# A minibinder against a DUF1579 protein

The target is a DUF1579 domain-containing protein from Actinomycetota. Its binding site is a stretch of β-strands bearing nonpolar and small polar side chains, bordered by loops rich in charged residues.

Target sequence: MATEMTNPALAEVSFLVGDWEMTLARASFLPSKDDVVHGHVEFRPIEEGTLLAMRQGVEPPKPPAATWVIGRDESRDVYTVLYSDSRGVSRVYEMTLSNREWRIWRENLEFSQRFEATVSADHNEIMGRWEKCASDGAWEHDFNIAYTRESPNRAVR

The binder has 65 residues and meets this site mainly through two helices.

Starting binder sequence: MKRKEYTASEVFQILKEAAEESGNPQPVIAFLLDNGKSEDGYRTIRYENKNGQLKEVEYKLSDEQ

The predicted pose of the binder on its target:
């Protein structure tokens, strides 16, 4: 039940710890561009604070429930994201987060994905998008996504 | 066989390789979220690589800072 990140290699992503409202918009898999889907995302330390886990939950149906585990080899500037969701999809992504720019990607000959987002200066809002690319195709929009911190922890000083 | 203590980075690399060799990160995710340990603080992950070979990794996170 760790409440704090303890691994210096993850210091730049430790601000993610906490609860976030997730909003998806302009999703390619929704019938209308005006449709918005709301979800909840929790980032928490695991493995004695050495890794960061994310759980995505939904009350009505979309998006799928998902789990990430984020870690990093300190000798490299790239994180790894282990991904699994309620549809049975399991994937491995690479990730960077520095200078308030957050990127996640996966390159595969048949289907590639990428995410880019900007983190607000106060670390309470993240605005981004996912794109997808089929074999030999062009990158196409998948959806816009926003994360808004639900209850910023007021630090005791 | 000698048991080892690993840094957090070393443990993650072992588990990342397990996910990549098996082609499926889901069992590694489930293992990490279970948070179970033996009485002496060791954990053991067992998985099957892409060639059908059973692999086993036993580790304990270092107490050193």
């Amino acid at each position: 039940m760790a409440t704090e990140m303890t691994n210096p290699a993850l210091a730049e992503v430790s601000f993610l710890v906490g609860d976030w409202e997730m909003t998806l918009a302009r999703a390619s898999f929704l019938p209308s561009k005006d449709d918005v889907v709301h979800g909840h995302v929790e980032f928490r330390p695991i493995e004695e604070g050495t890794l960061l886990a994310m759980r995505q939950g939904v009350e009505p149906p979309k998006p799928p429930a998902a789990t990430w585990v984020i870690g990093r080899d300190e000798s490299r500037d790239v994180y790894t994201v282990l991904y699994s969701d309620s549809r049975g999809v399991s994937r491995v992504y690479e990730m960077t987060l520095s200078n308030r720019e957050w990127r996640i990607w996966r390159e595969n000959l048949e289907f590639s994905q990428r995410f880019e987002a900007t983190v607000s200066a106060d670390h309470n809002e993240i605005m981004g998008r996912w794109e997808k690319c089929a074999s030999d195709g062009a990158w196409e929009h998948d959806f816009n996504i926003a994360y808004t911190r639900e209850s910023p922890n007021r630090a005791v000083r | 066989m000698k048991r080892k203590e690993y840094t957090a980075s070393e443990v993650f690399q072992i588990l990342k390789e397990a996910a990549e060799e098996s082609g499926n990160p889901q069992p590694v995710i489930a293992f990490l979220l279970d948070n179970g340990k033996s009485e002496d603080g060791y954990r053991t992950i067992r998985y099957e690589n892409k060639n059908g070979q059973l692999k086993e990794v036993e580790y304990k996170l270092s107490d050193e800072q």

All structures and binding effects here are computed predictions, so experiments might show something different. Each variant is made from the best design so far, called the parent, and is compared with it. Swaps always refer to binder residues.

## Helix 2 and the target's strands

The first variant is p.Ile29Leu + p.Leu32Phe. Binder Ile29 rests on target Thr67, Val69, Leu82, Tyr83 and Ser84, and binder Leu32 on target Glu47, Leu51 and Val69. When these swaps enter the parent, predicted binding is greatly weakened. No reliable bound arrangement emerges. Both residues stay nonpolar, which suggests that shape matters, though neither swap can be blamed alone.

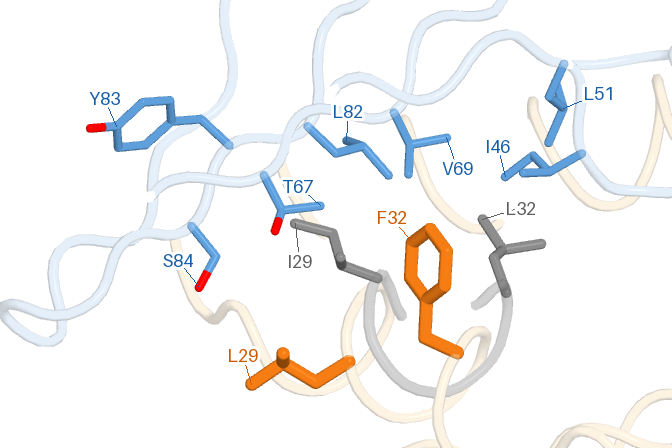
The p.Ile29Leu + p.Leu32Phe variant is overlaid on the parent's pose, with old side chains gray, new ones orange, and target residues, including Leu51, Val69 and Leu82, blue. Each close-up shows one of several predicted models, with close polar atoms joined by dashes; the text counts only contacts that most of the models share.

Next, p.Pro25Glu replaces a proline lying against target Leu82, Ser90, Arg91 and Val92. In this variant, modelled recognition of the target is far poorer. The binder cannot be placed with confidence, plausibly because burying a carboxylate beside nonpolar residues strips it of water.

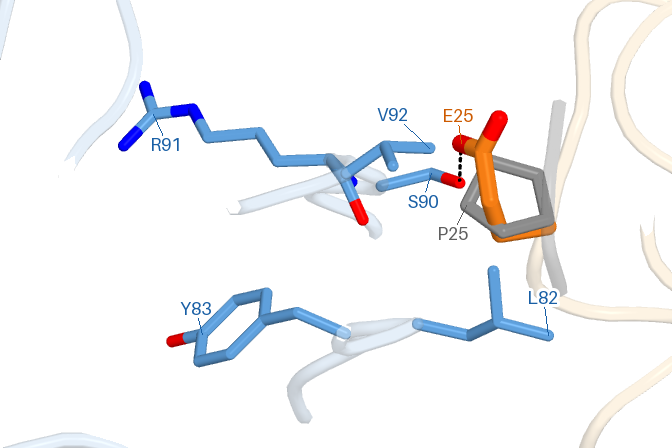
The p.Pro25Glu swap is shown with target Leu82, Ser90, Arg91 and Val92.

The pair p.Ser9His + p.Pro25Asp changes the same proline and a helix 1 serine that hydrogen-bonds to target Glu74. There is reason to expect much weaker binding. The complex is again uncertain. An acid at binder position 25 may be responsible, but the histidine could contribute.

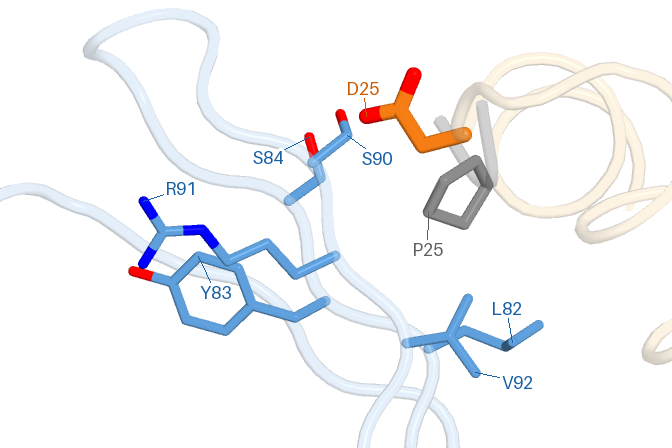
The p.Pro25Asp swap is overlaid on the parent's pose near target Leu82, Ser90 and Val92.

In p.Gly23Gln + p.Pro25Val, the proline changes along with a loop glycine that has no lasting target contact. With these swaps, predicted binding improves. Binder Val25 sits against target Leu82, Ser84 and Ser90 and makes a backbone hydrogen bond to Ser90, while binder Asn24 loses its bond to that serine. The new glutamine finds no steady partner. Valine offers a backbone NH that proline lacks while staying nonpolar, which may help, although its effect is not isolated. Both swaps are carried forward.

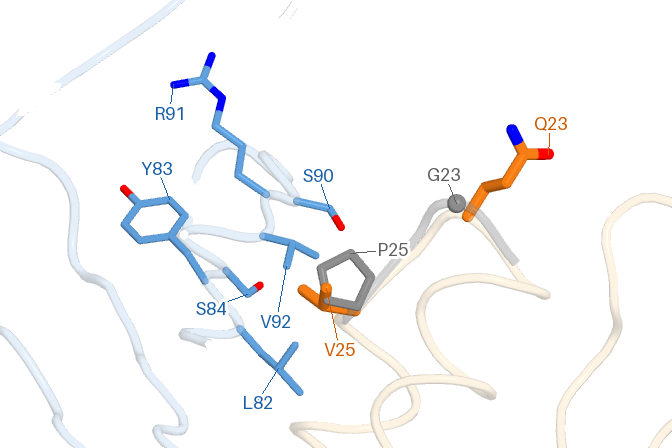
The p.Gly23Gln + p.Pro25Val swaps appear with target Leu82, Ser84 and Ser90.

The swap p.Ile29Ala shortens the side chain that reaches across the target's strands from Thr67 to Ser84. Recognition is predicted to be far poorer. Alanine only grazes target Thr67 and Val69, probably leaving a gap. New contacts from binder Phe12 to target Leu82 and from binder Leu33 to target Arg55 do not compensate.

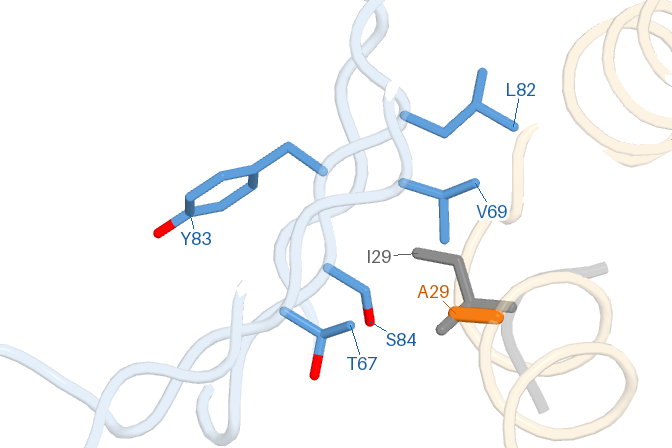
The p.Ile29Ala swap is shown with target Thr67, Val69 and Leu82.

## The rim of the site

The swap p.Ser9Phe removes a hydroxyl from a residue that, in this parent, hydrogen-bonds to target Asp73 and Glu74. Binding is expected to be much weaker. The ring leans on Asp73 but makes neither bond, so this acidic loop seems to prefer a small polar partner.

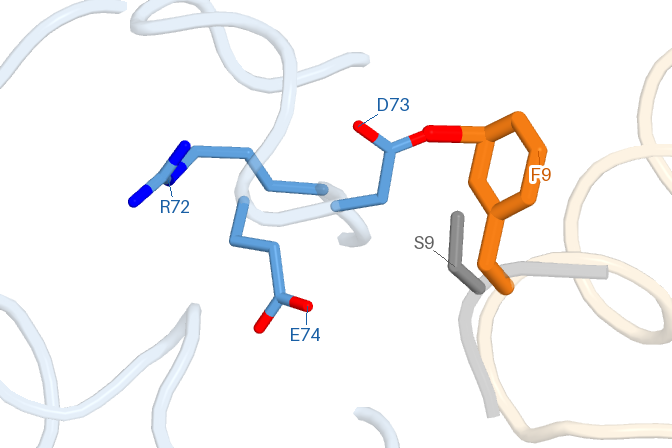
The p.Ser9Phe swap appears beside target Arg72, Asp73 and Glu74.

On binder strand 2, p.Tyr59Ile replaces a tyrosine that hydrogen-bonds to target Glu47. When it is introduced, computed binding improves, and the variant becomes the parent. The isoleucine itself has no persistent target contact. Elsewhere, binder Phe12 trades target Arg72 for Ile70 and Leu82, and binder Asn24 regains its bond to target Ser90. Binder Ser9 loses its bond to target Asp73, and binder Ile29 leaves target Leu82. The binder may be seated more favorably, but the contacts give no clear explanation.

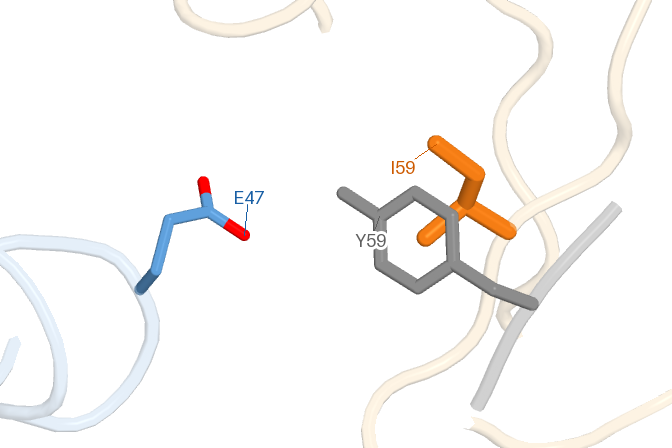
The p.Tyr59Ile swap is shown with target Glu47.

The pair p.Glu20Lys + p.Asn24Gly alters a glutamate that brushes target Val92 and the asparagine bonded to target Ser90. In this variant, predicted recognition is far poorer. No dependable complex is found. Glycine removes a polar side chain and may loosen the loop before helix 2, though the charge reversal could also matter.

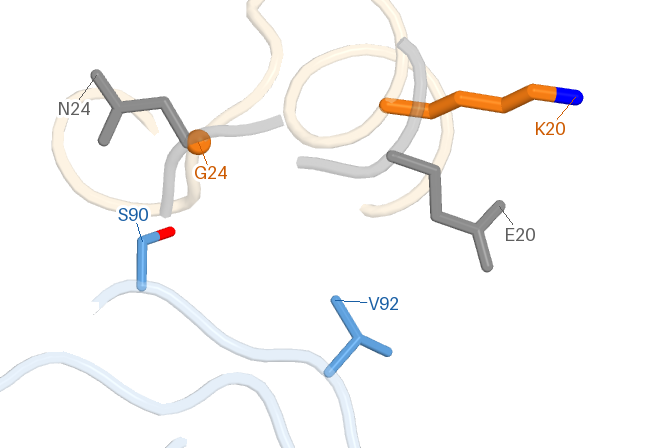
The p.Glu20Lys + p.Asn24Gly swaps appear with target Ser90 and Val92.

On binder strand 1, p.Arg43Phe replaces an arginine that forms a salt bridge with target Glu47. There is reason to expect much weaker binding. The binder's placement becomes uncertain, probably because a neutral ring cannot pair with the carboxylate as arginine does.

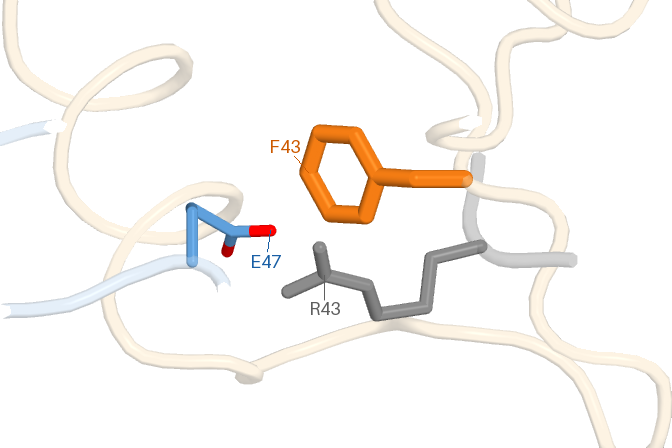
The p.Arg43Phe swap is shown with target Glu47.

The swap p.Leu61Lys changes a loop leucine resting against target Glu48. When it enters the parent, predicted binding is weakened. Yet the lysine forms salt bridges with target Glu47 and Glu48 and hydrogen-bonds to the backbone of Glu47. These interactions may not repay the lost nonpolar packing and the cost of taking charged groups out of water.

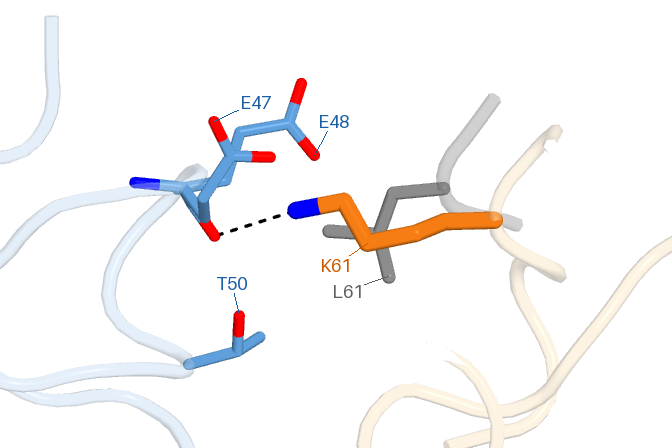
The p.Leu61Lys swap appears with target Glu47, Glu48 and Thr50.

## The flanks of the helices

In p.Gln26Glu + p.Phe31Ile, the old glutamine hydrogen-bonds to target Ser84, and the phenylalanine just reaches target Glu47. Modelled recognition is far poorer in this variant. Glutamate keeps the bond, while isoleucine has no stable contact. Binder Asn24 and Val28 lose hold of target Ser90 and Leu82, respectively. Either added charge near target Asp85 or loss of the ring might unsettle helix 2.

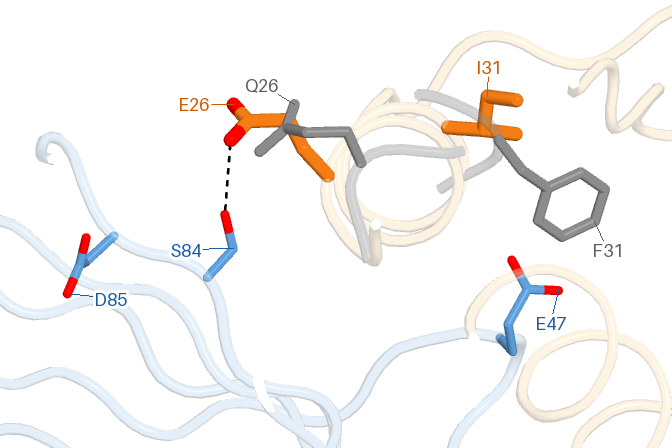
The p.Gln26Glu + p.Phe31Ile swaps are shown with target Glu47, Ser84 and Asp85.

The swap p.Lys16Tyr replaces a helix 1 lysine that lies on target Thr80, close to the likewise positive target Arg76. Binding is expected to be much weaker. Tyrosine touches target Thr80 and Val92 and removes the apparent repulsion, so the contacts do not explain this result.

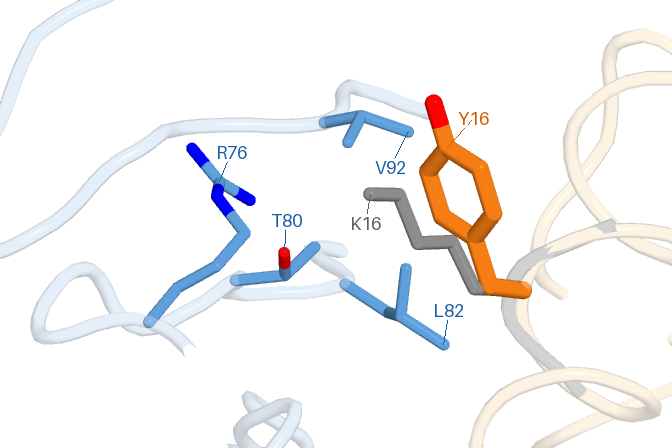
The p.Lys16Tyr swap appears with target Arg76, Thr80 and Val92.

## Around target Glu47

The pair p.Glu20Asp + p.Arg43Phe shortens the glutamate near target Val92 and replaces the arginine paired with target Glu47. With both introduced, predicted binding is greatly weakened. No convincing bound arrangement remains. The phenylalanine swap does this alone, so little can be learned about the aspartate.

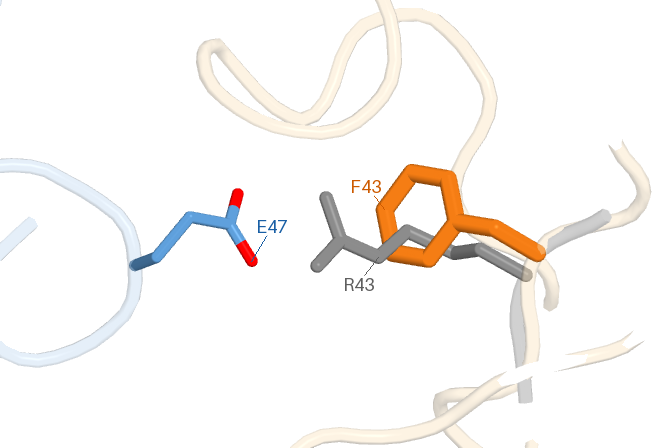
The p.Arg43Phe swap is overlaid on the parent's pose beside target Glu47.

In p.Arg43His + p.Leu61Arg, that arginine changes together with the leucine on target Glu48. Computed recognition is far poorer. Histidine makes no lasting contact, and binder Arg61 takes over the salt bridge to target Glu47. Contacts also shift around helix 2, where binder Val25 and Val28 lose target Tyr83 and Leu82, respectively. It seems that a positive charge supplied from another position is no substitute, though either swap may contribute.

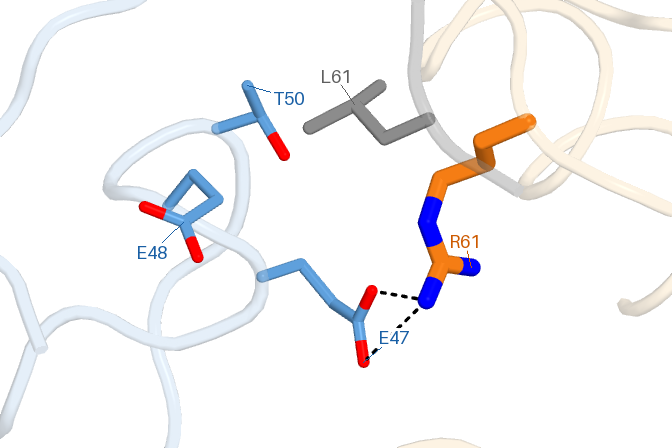
The p.Leu61Arg swap is shown with target Glu47, Glu48 and Thr50.

## Around target Leu82

The swap p.Val25Glu replaces the valine now nestled against target Leu82, Tyr83, Ser84 and Ser90. There is reason to expect much weaker binding. The binder has no well-defined placement. Glutamate also has a backbone NH, so the likely problem is its charged side chain, in keeping with the earlier acids here.

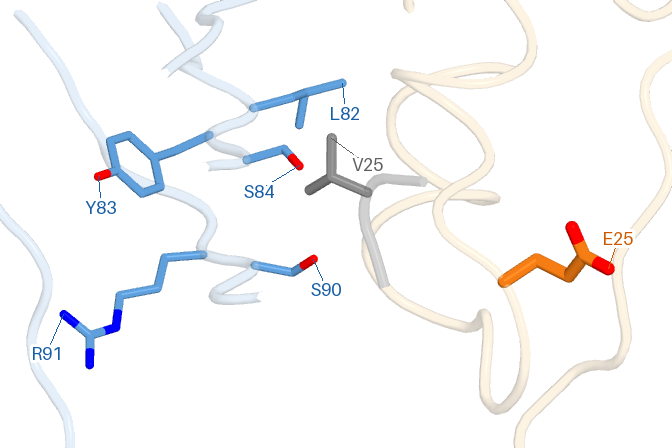
The p.Val25Glu swap is overlaid on the parent's pose near target Leu82, Tyr83, Ser84 and Ser90.

The pair p.Phe12Gln + p.Gln23Ser changes a ring seated among target Leu51, Ile70, Gly71, Thr80 and Leu82, and a glutamine that skims target Ser90. When these enter the parent, predicted binding is greatly weakened. No reliable complex results. Losing the ring's nonpolar packing is the likelier cause, although the swaps are not tested separately.

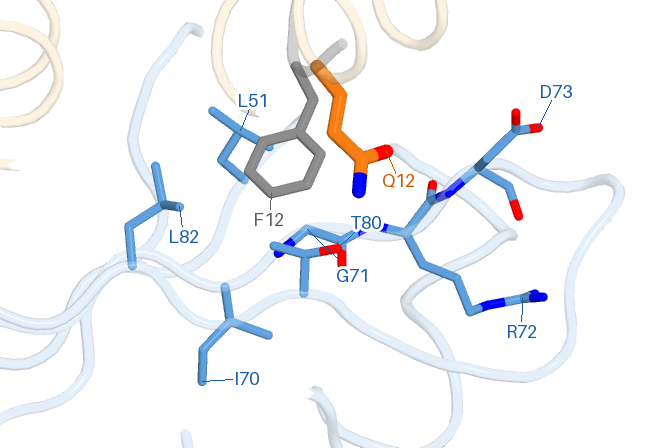
The p.Phe12Gln swap appears with target Leu51, Ile70, Gly71, Thr80 and Leu82.

## The whole interface

The best design carries p.Gly23Gln + p.Pro25Val + p.Tyr59Ile. It is predicted to bind far better than the starting design, and its interface is modelled with confidence.

Final binder sequence: MKRKEYTASEVFQILKEAAEESQNVQPVIAFLLDNGKSEDGYRTIRYENKNGQLKEVEIKLSDEQ

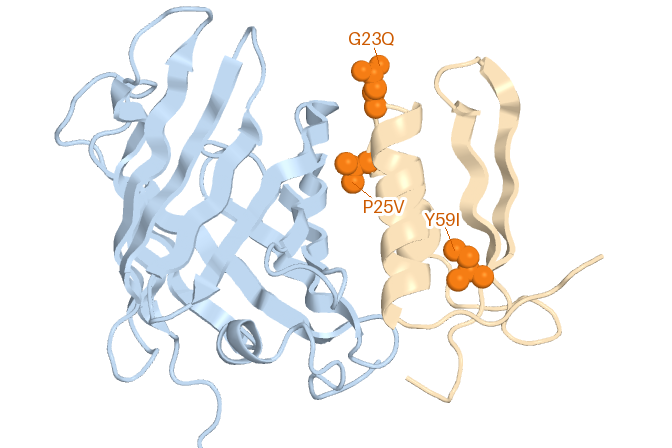
The final complex shows the target in pale blue and the binder in pale orange, with side chains that differ from the start as orange spheres.

The predictions favor a binder that covers the target's strands with well-fitted nonpolar side chains: an aromatic ring at position 12, a compact valine at 25 and isoleucine at 29, supported by Val28 and Leu32. Around these, they favor binder Ser9 bonded to target Glu74 and binder Arg43 paired with target Glu47, while binder Asn24 and Gln26 supply hydrogen bonds to target Ser90 and Ser84. They also prefer lysine to tyrosine at binder position 16, isoleucine to tyrosine at 59, and leucine to lysine at 61. The evidence for positions 12, 24, 26 and 32 comes only from paired swaps.

The predictions argue against an acid at binder position 25, a very small side chain at 29, a bulky ring at 9 and removal of the arginine at 43. Extra salt bridges at the rim do not by themselves improve predicted binding.